Scientist: What surface of the target does this minibinder cover?

Colleague: The target is a response regulator transcription factor from an Anaerolineae bacterium. The binder covers a largely hydrophobic patch, edged with polar residues, where two helices and a loop meet. Every structure and every effect on binding here comes from computation rather than experiment.

Scientist: The target sequence is: MSKVRVILADNESQVRQALHILLDHEMNMLVVGEASDAESLVEQTQISLPDLVLLDWELPGLSPTDPLSTLRSTCPNLQVIALSDWPGGQRQAIKAGANAFVSKVDSPERLLNALHAMDTKIKNS

The starting binder is: MSEELKERLKEVDYVLFELMMNPGRSRAELAAEIENPELREAYKKGGVDGVFEIRQKMLEEASQ

Folding the sequences together gives this model.
Amino acid sequence: MSKVRVILADNESQVRQALHILLDHEMNMLVVGEASDAESLVEQTQISLPDLVLLDWELPGLSPTDPLSTLRSTCPNLQVIALSDWPGGQRQAIKAGANAFVSKVDSPERLLNALHAMDTKIKNS
Amino acid sequence: MSEELKERLKEVDYVLFELMMNPGRSRAELAAEIENPELREAYKKGGVDGVFEIRQKMLEEASQ
Repeated sequence: MSKVRVILADNESQVRQALHILLDHEMNMLVVGEASDAESLVEQTQISLPDLVLLDWELPGLSPTDPLSTLRSTCPNLQVIALSDWPGGQRQAIKAGANAFVSKVDSPERLLNALHAMDTKIKNS
Repeated sequence: MSEELKERLKEVDYVLFELMMNPGRSRAELAAEIENPELREAYKKGGVDGVFEIRQKMLEEASQ
């Protein structure tokens, strides 16, 4: 059974490492790339063709008005979990096309729940 | 790896997640939120690296 292919997109290496550690407990997730800015995220998406991006909503270079269109021109079904240390950004992220929003300051269970829902959604497609 | 060790590793990794996702908070603030006293003392002494040392020792024990 194939794993969900994930890119980790955040400018902080410690945050990407934290995400790796959490995902190592998820047997159905495989990290296939990392990005520290929007330009490298576009490149990594083109290289690895991921199913899911864990995307820091404050990622340097991300378009403020249409942040996901370039990614989805390459991967039309790309699922995006938006991450932010500003928990009030959920409405904006969902309106911009993110599939889920998780606050960076919440417990790991909130992110795990979002990952499990994405796993189910992707496998049922 | 035993189920007991898997659960201990999960506890350590959840603590690491919370510490590493909040890099702007002070060590004292984050240490106060760690319930496990071994992990708290390791964090007070060596920060995130101190907790990683415990994690590494657990993984080395699992391979023996």

What happens with M21L, in the binder's first helix?

Colleague: Binder Met21 nestles among target Val15, Ala18, Leu19 and Lys104. With leucine, predicted affinity falls sharply, and no reliable pose emerges. A branched side chain may fit less well than flexible methionine.

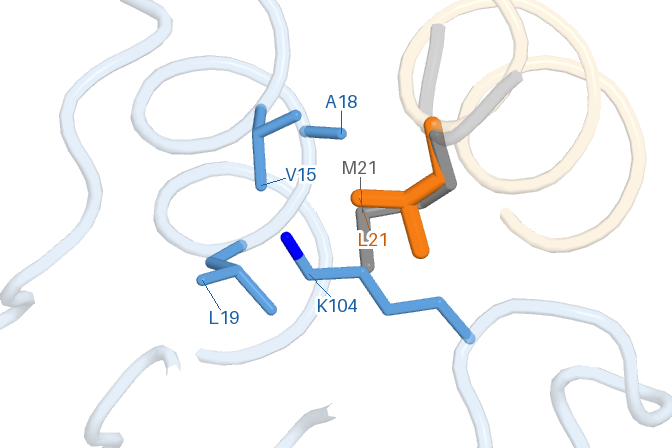
M21L beside target Val15, Ala18, Leu19 and Lys104, with the old side chain gray, the new one orange and target residues blue. Only one of the repeated predictions is pictured each time, with dashes for its possible hydrogen bonds; a bond that most other predictions lack is treated as absent in the text.

Scientist: And D13N+M20F?

Colleague: Binder Asp13 touches target Ile21 and hydrogen-bonds to His25. Binder Met20 lies across target Gln14, Gln17, Ala18 and Ile21, with a backbone hydrogen bond to Gln14. The pair is predicted to be very harmful. The binder's placement becomes uncertain, and neither mutation can be blamed separately.

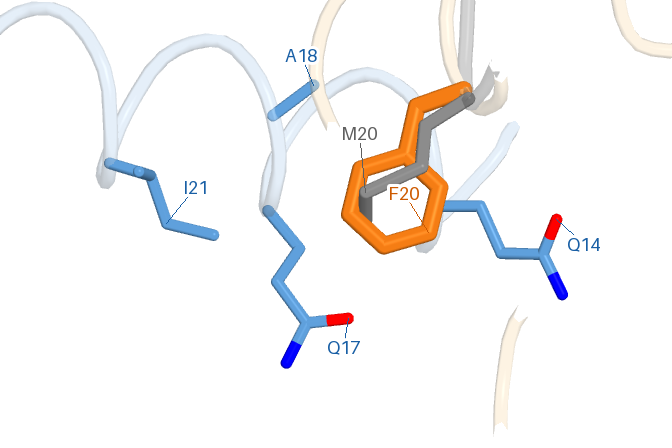
M20F beside target Gln14, Gln17, Ala18 and Ile21.

Scientist: What about Y14K?

Colleague: Binder Tyr14 rests against target Leu22, Pro108, Glu109 and Leu112. Predicted affinity plunges, leaving no dependable pose. Lysine probably cannot cover this mostly nonpolar spot as a ring does.

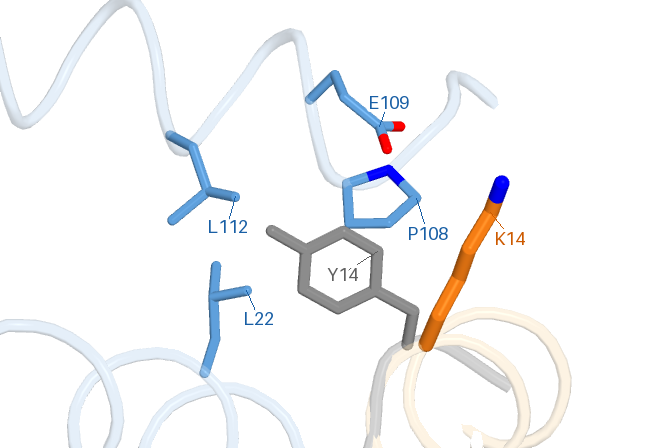
Y14K beside target Leu22, Pro108, Glu109 and Leu112.

Scientist: And Y14H, replacing the same tyrosine?

Colleague: That is predicted to be harmful, though less so. Histidine touches target Pro108 and hydrogen-bonds to Glu109 but loses both leucines, suggesting that the larger ring's reach matters.

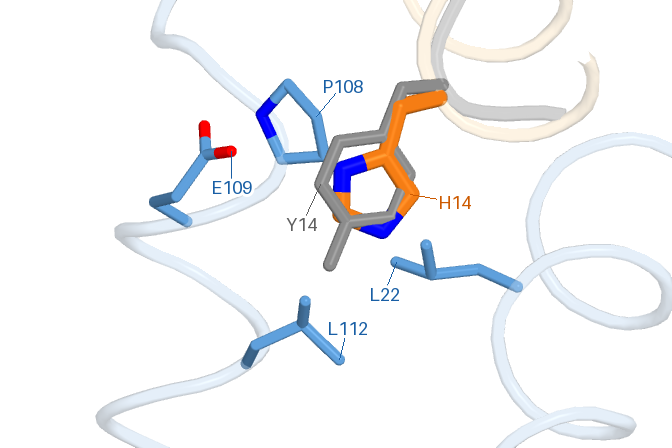
Y14H beside target Leu22, Pro108, Glu109 and Leu112.

Scientist: How does L19I+F52L fare?

Colleague: Binder Leu19 only grazes target Gln14, while binder Phe52, in the fourth helix, leans on target Ile21. Predicted affinity rises, and this mutant becomes the incumbent. Both new side chains make only marginal contact. Binder Pro23 gains target Glu12 and Val15, binder Arg55 gains target Ile21, and binder Leu9 leaves target His25. The binder may settle differently, through either mutation or both.

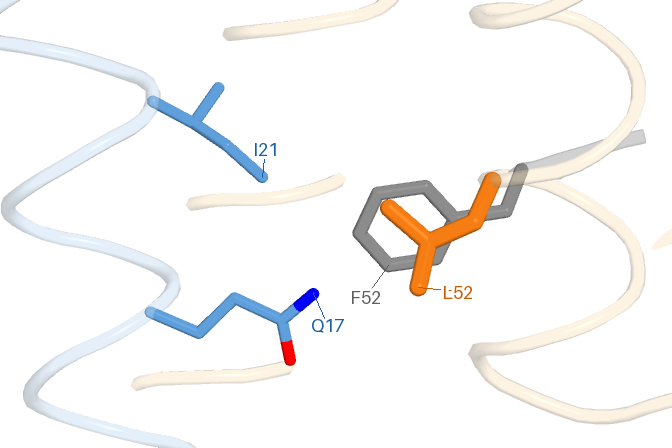
F52L beside target Gln17 and Ile21.

Scientist: From there, what does F17Y+R55W do?

Colleague: Binder Phe17 sits among target Ala18, Leu22, Pro108 and Leu111. Binder Arg55 touches target Ile21 and forms a salt bridge with Asp24. Predicted affinity falls steeply. Tyrosine loses target Ala18, tryptophan trades the bridge for contact with target His25, and binder Asp13 nears the like-charged target Glu26. A buried hydroxyl or poorer charge pairing could be responsible.

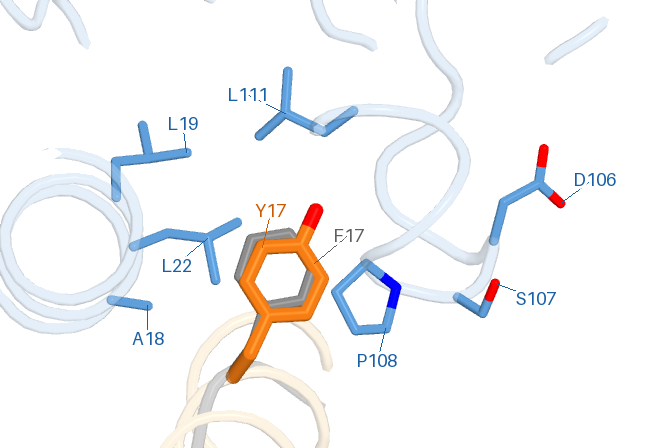
F17Y among target residues including Ala18, Leu22, Pro108 and Leu111.

Scientist: What about Y14H+F17K?

Colleague: In the incumbent, binder Tyr14 touches target Pro108 and Leu112 and hydrogen-bonds to Glu109, while binder Phe17 fills the adjacent nonpolar site. Replacing both is predicted to be severely harmful, with no trustworthy pose. Burying lysine's charge probably compounds the cost of histidine.

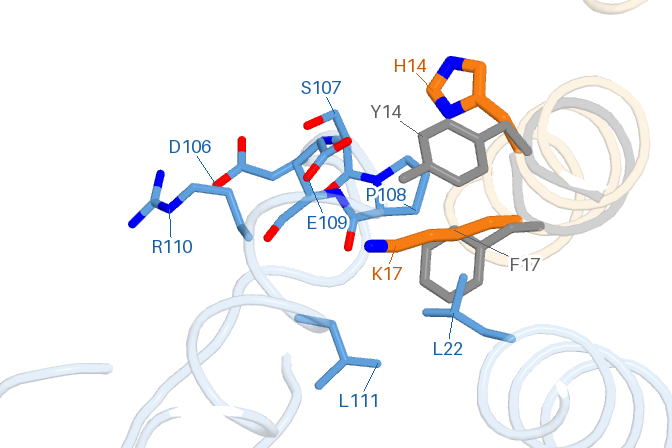
Y14H+F17K laid onto the earlier design's pose, near target Leu22, Pro108, Glu109 and Leu111.

Scientist: And M21W+R55L?

Colleague: Binder Met21 occupies the site by target Val15 and Leu19, and binder Arg55 pairs with target Asp24. There is a large fall in predicted affinity, and the pose is unresolved. Tryptophan may be too bulky, and leucine cannot form a salt bridge.

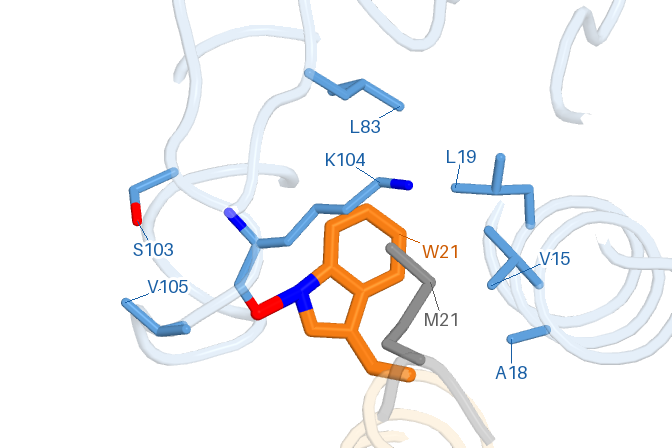
M21W among target residues including Val15, Leu19, Leu83 and Lys104.

Scientist: What does D13S do?

Colleague: Binder Asp13 contacts target Ile21 and hydrogen-bonds to His25. Serine is predicted to be helpful and is carried forward. It keeps the hydrogen bond and gives up target Ile21, which binder Leu16 now touches. Shedding negative charge near target Glu26 may contribute.

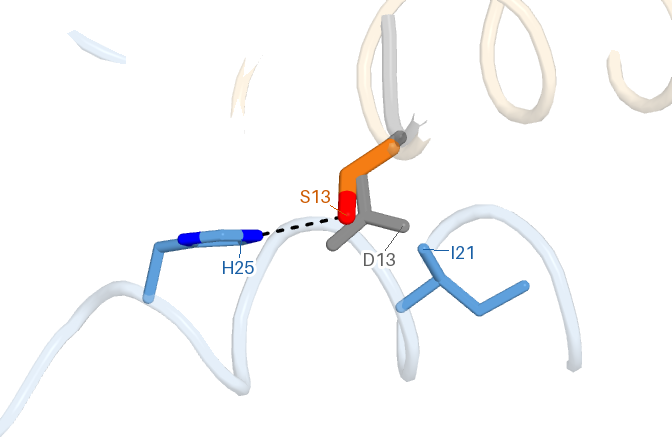
D13S beside target Ile21 and His25.

Scientist: How about R55Y?

Colleague: Binder Arg55 still lies against target Ile21 and pairs with Asp24. With tyrosine, predicted affinity falls. The ring keeps target Ile21 and hydrogen-bonds to His25, but binder Ser13 loses that histidine and binder Phe17 loses target Ala18. The new bond apparently cannot repay these losses and the missing salt bridge.

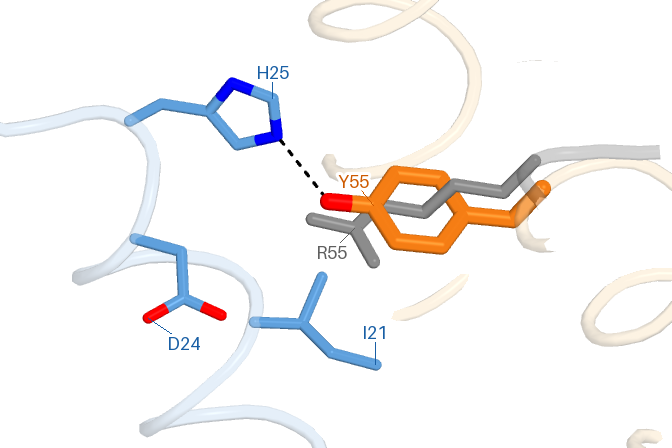
R55Y beside target Ile21, Asp24 and His25.

Scientist: And F17N+M20F?

Colleague: Binder Phe17 reaches target Leu22, Pro108 and Leu111, while binder Met20 spans the target helix from Gln14 to Ile21. The combination is predicted to be highly harmful and yields no convincing complex. Small, polar asparagine seems ill suited to the ring's site, though its effect isn't isolated.

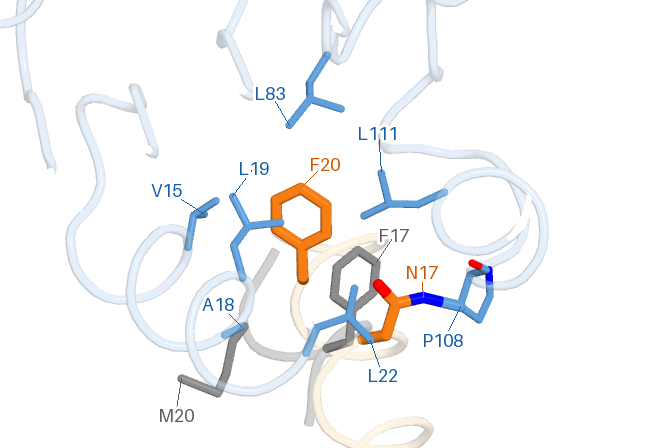
F17N+M20F near target residues including Ala18, Leu19, Leu22 and Pro108.

Scientist: What happens with K10R+M21A?

Colleague: Binder Lys10 just brushes target His25, whereas binder Met21 contacts target Val15, Ala18, Leu19 and Lys104. Predicted affinity drops a long way, with no settled pose. Alanine probably leaves a gap, although arginine may share the blame.

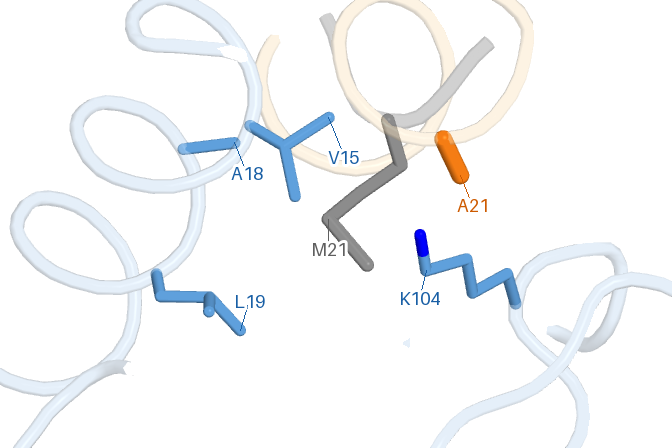
M21A laid onto the earlier design's pose, beside target Val15, Ala18, Leu19 and Lys104.

Scientist: And F17W?

Colleague: Binder Phe17 touches target Ala18, Leu22, Pro108 and Leu111. Tryptophan is predicted to be very harmful. It loses target Ala18 but adds Leu19, Lys104 and a hydrogen bond to the Asp106 backbone. Among other shifts, binder Met20 loses target Ile21 and binder Glu18 loses target Pro108. The bigger ring may gain its contacts at its neighbours' expense.

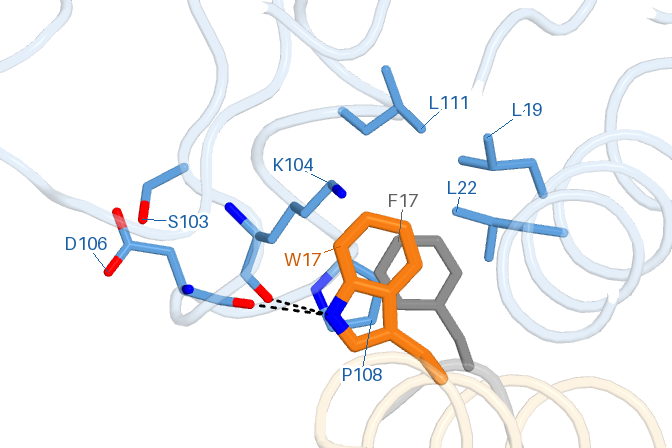
F17W among target residues including Leu19, Leu22, Lys104 and Asp106.

Scientist: What about E18K+R27K?

Colleague: Binder Glu18 touches target Pro108, and binder Arg27, in the second helix, has no lasting target contact. Predicted affinity rises, making this mutant the incumbent. Neither lysine holds a contact with the target, but binder Asn22 gains a hydrogen bond to the backbone of target Lys104. That may help, though the contacts don't show which mutation brings it about.

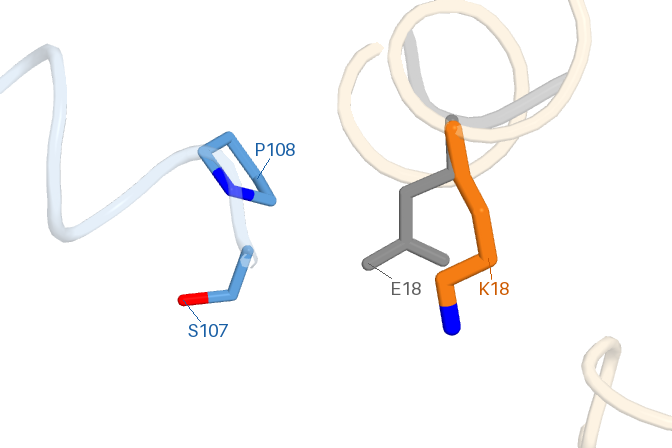
E18K beside target Ser107 and Pro108.

Scientist: How does M21L behave in this background?

Colleague: Binder Met21 still meets target Val15, Ala18, Leu19 and Lys104. Again predicted affinity falls sharply. This time there is a pose: leucine misses target Ala18, and binder Pro23 comes away from target Glu12 and Val15. Shape seems to matter here as well as hydrophobicity.

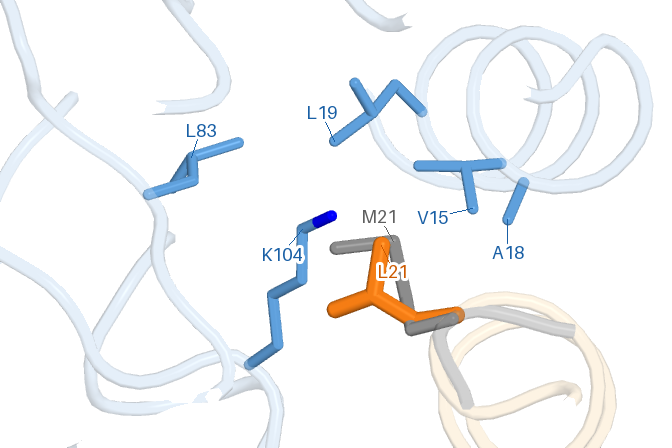
M21L beside target Val15, Ala18, Leu19, Leu83 and Lys104.

Scientist: And N22A+L52A?

Colleague: Binder Asn22, in a loop, bonds to the target Lys104 backbone, while binder Leu52 skims target Gln17 and Ile21. The pair is predicted to be harmful. Neither alanine keeps a steady contact, and binder Pro23 loses its packing too. The missing hydrogen bond is a plausible cause, but the leucine may also matter.

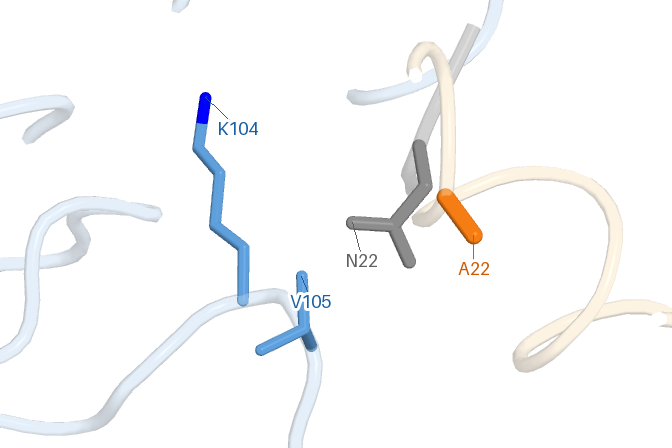
N22A beside target Lys104 and Val105.

Scientist: What does L16K do?

Colleague: Binder Leu16 rests on target Ile21. Predicted affinity falls heavily, and the binder cannot be placed with confidence. A charged side chain is probably a poor partner for that isoleucine.

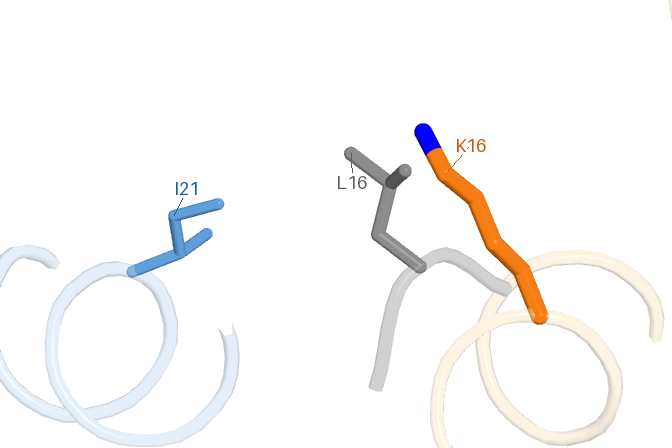
L16K beside target Ile21.

Scientist: Which design comes out best overall?

Colleague: The incumbent carrying D13S+E18K+L19I+R27K+F52L, with a confidently modelled interface and predicted affinity far above the start. Its sequence is: MSEELKERLKEVSYVLFKIMMNPGRSKAELAAEIENPELREAYKKGGVDGVLEIRQKMLEEASQ

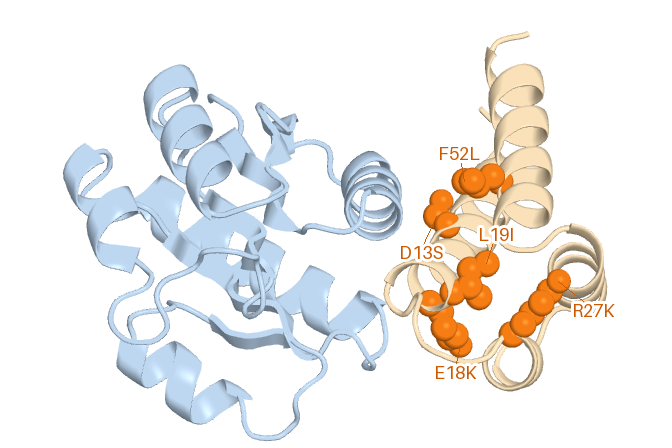
The final complex, with the target pale blue, the binder pale orange and side chains that differ from the start as orange spheres.

Scientist: So what does this target want from a binder?

Colleague: The predictions favor a closely fitted hydrophobic face on the binder's first helix. That means tyrosine at 14 over target Pro108 and Leu112, phenylalanine at 17 against target Leu22 and Leu111, and methionine at 21 by target Val15 and Leu19. Binder Leu16 and Met20 cover target Ile21, though no mutant changes Met20 alone.

Around that face, they favor serine at binder position 13 for target His25, asparagine at 22 for the target Lys104 backbone, and arginine at 55 for target Asp24. Binder Pro23 adds packing against target Glu12 and Val15. They disfavor lysine within the hydrophobic face, a smaller ring at 14, a larger ring at 17, replacing binder Met21 even with leucine, and giving up the salt bridge.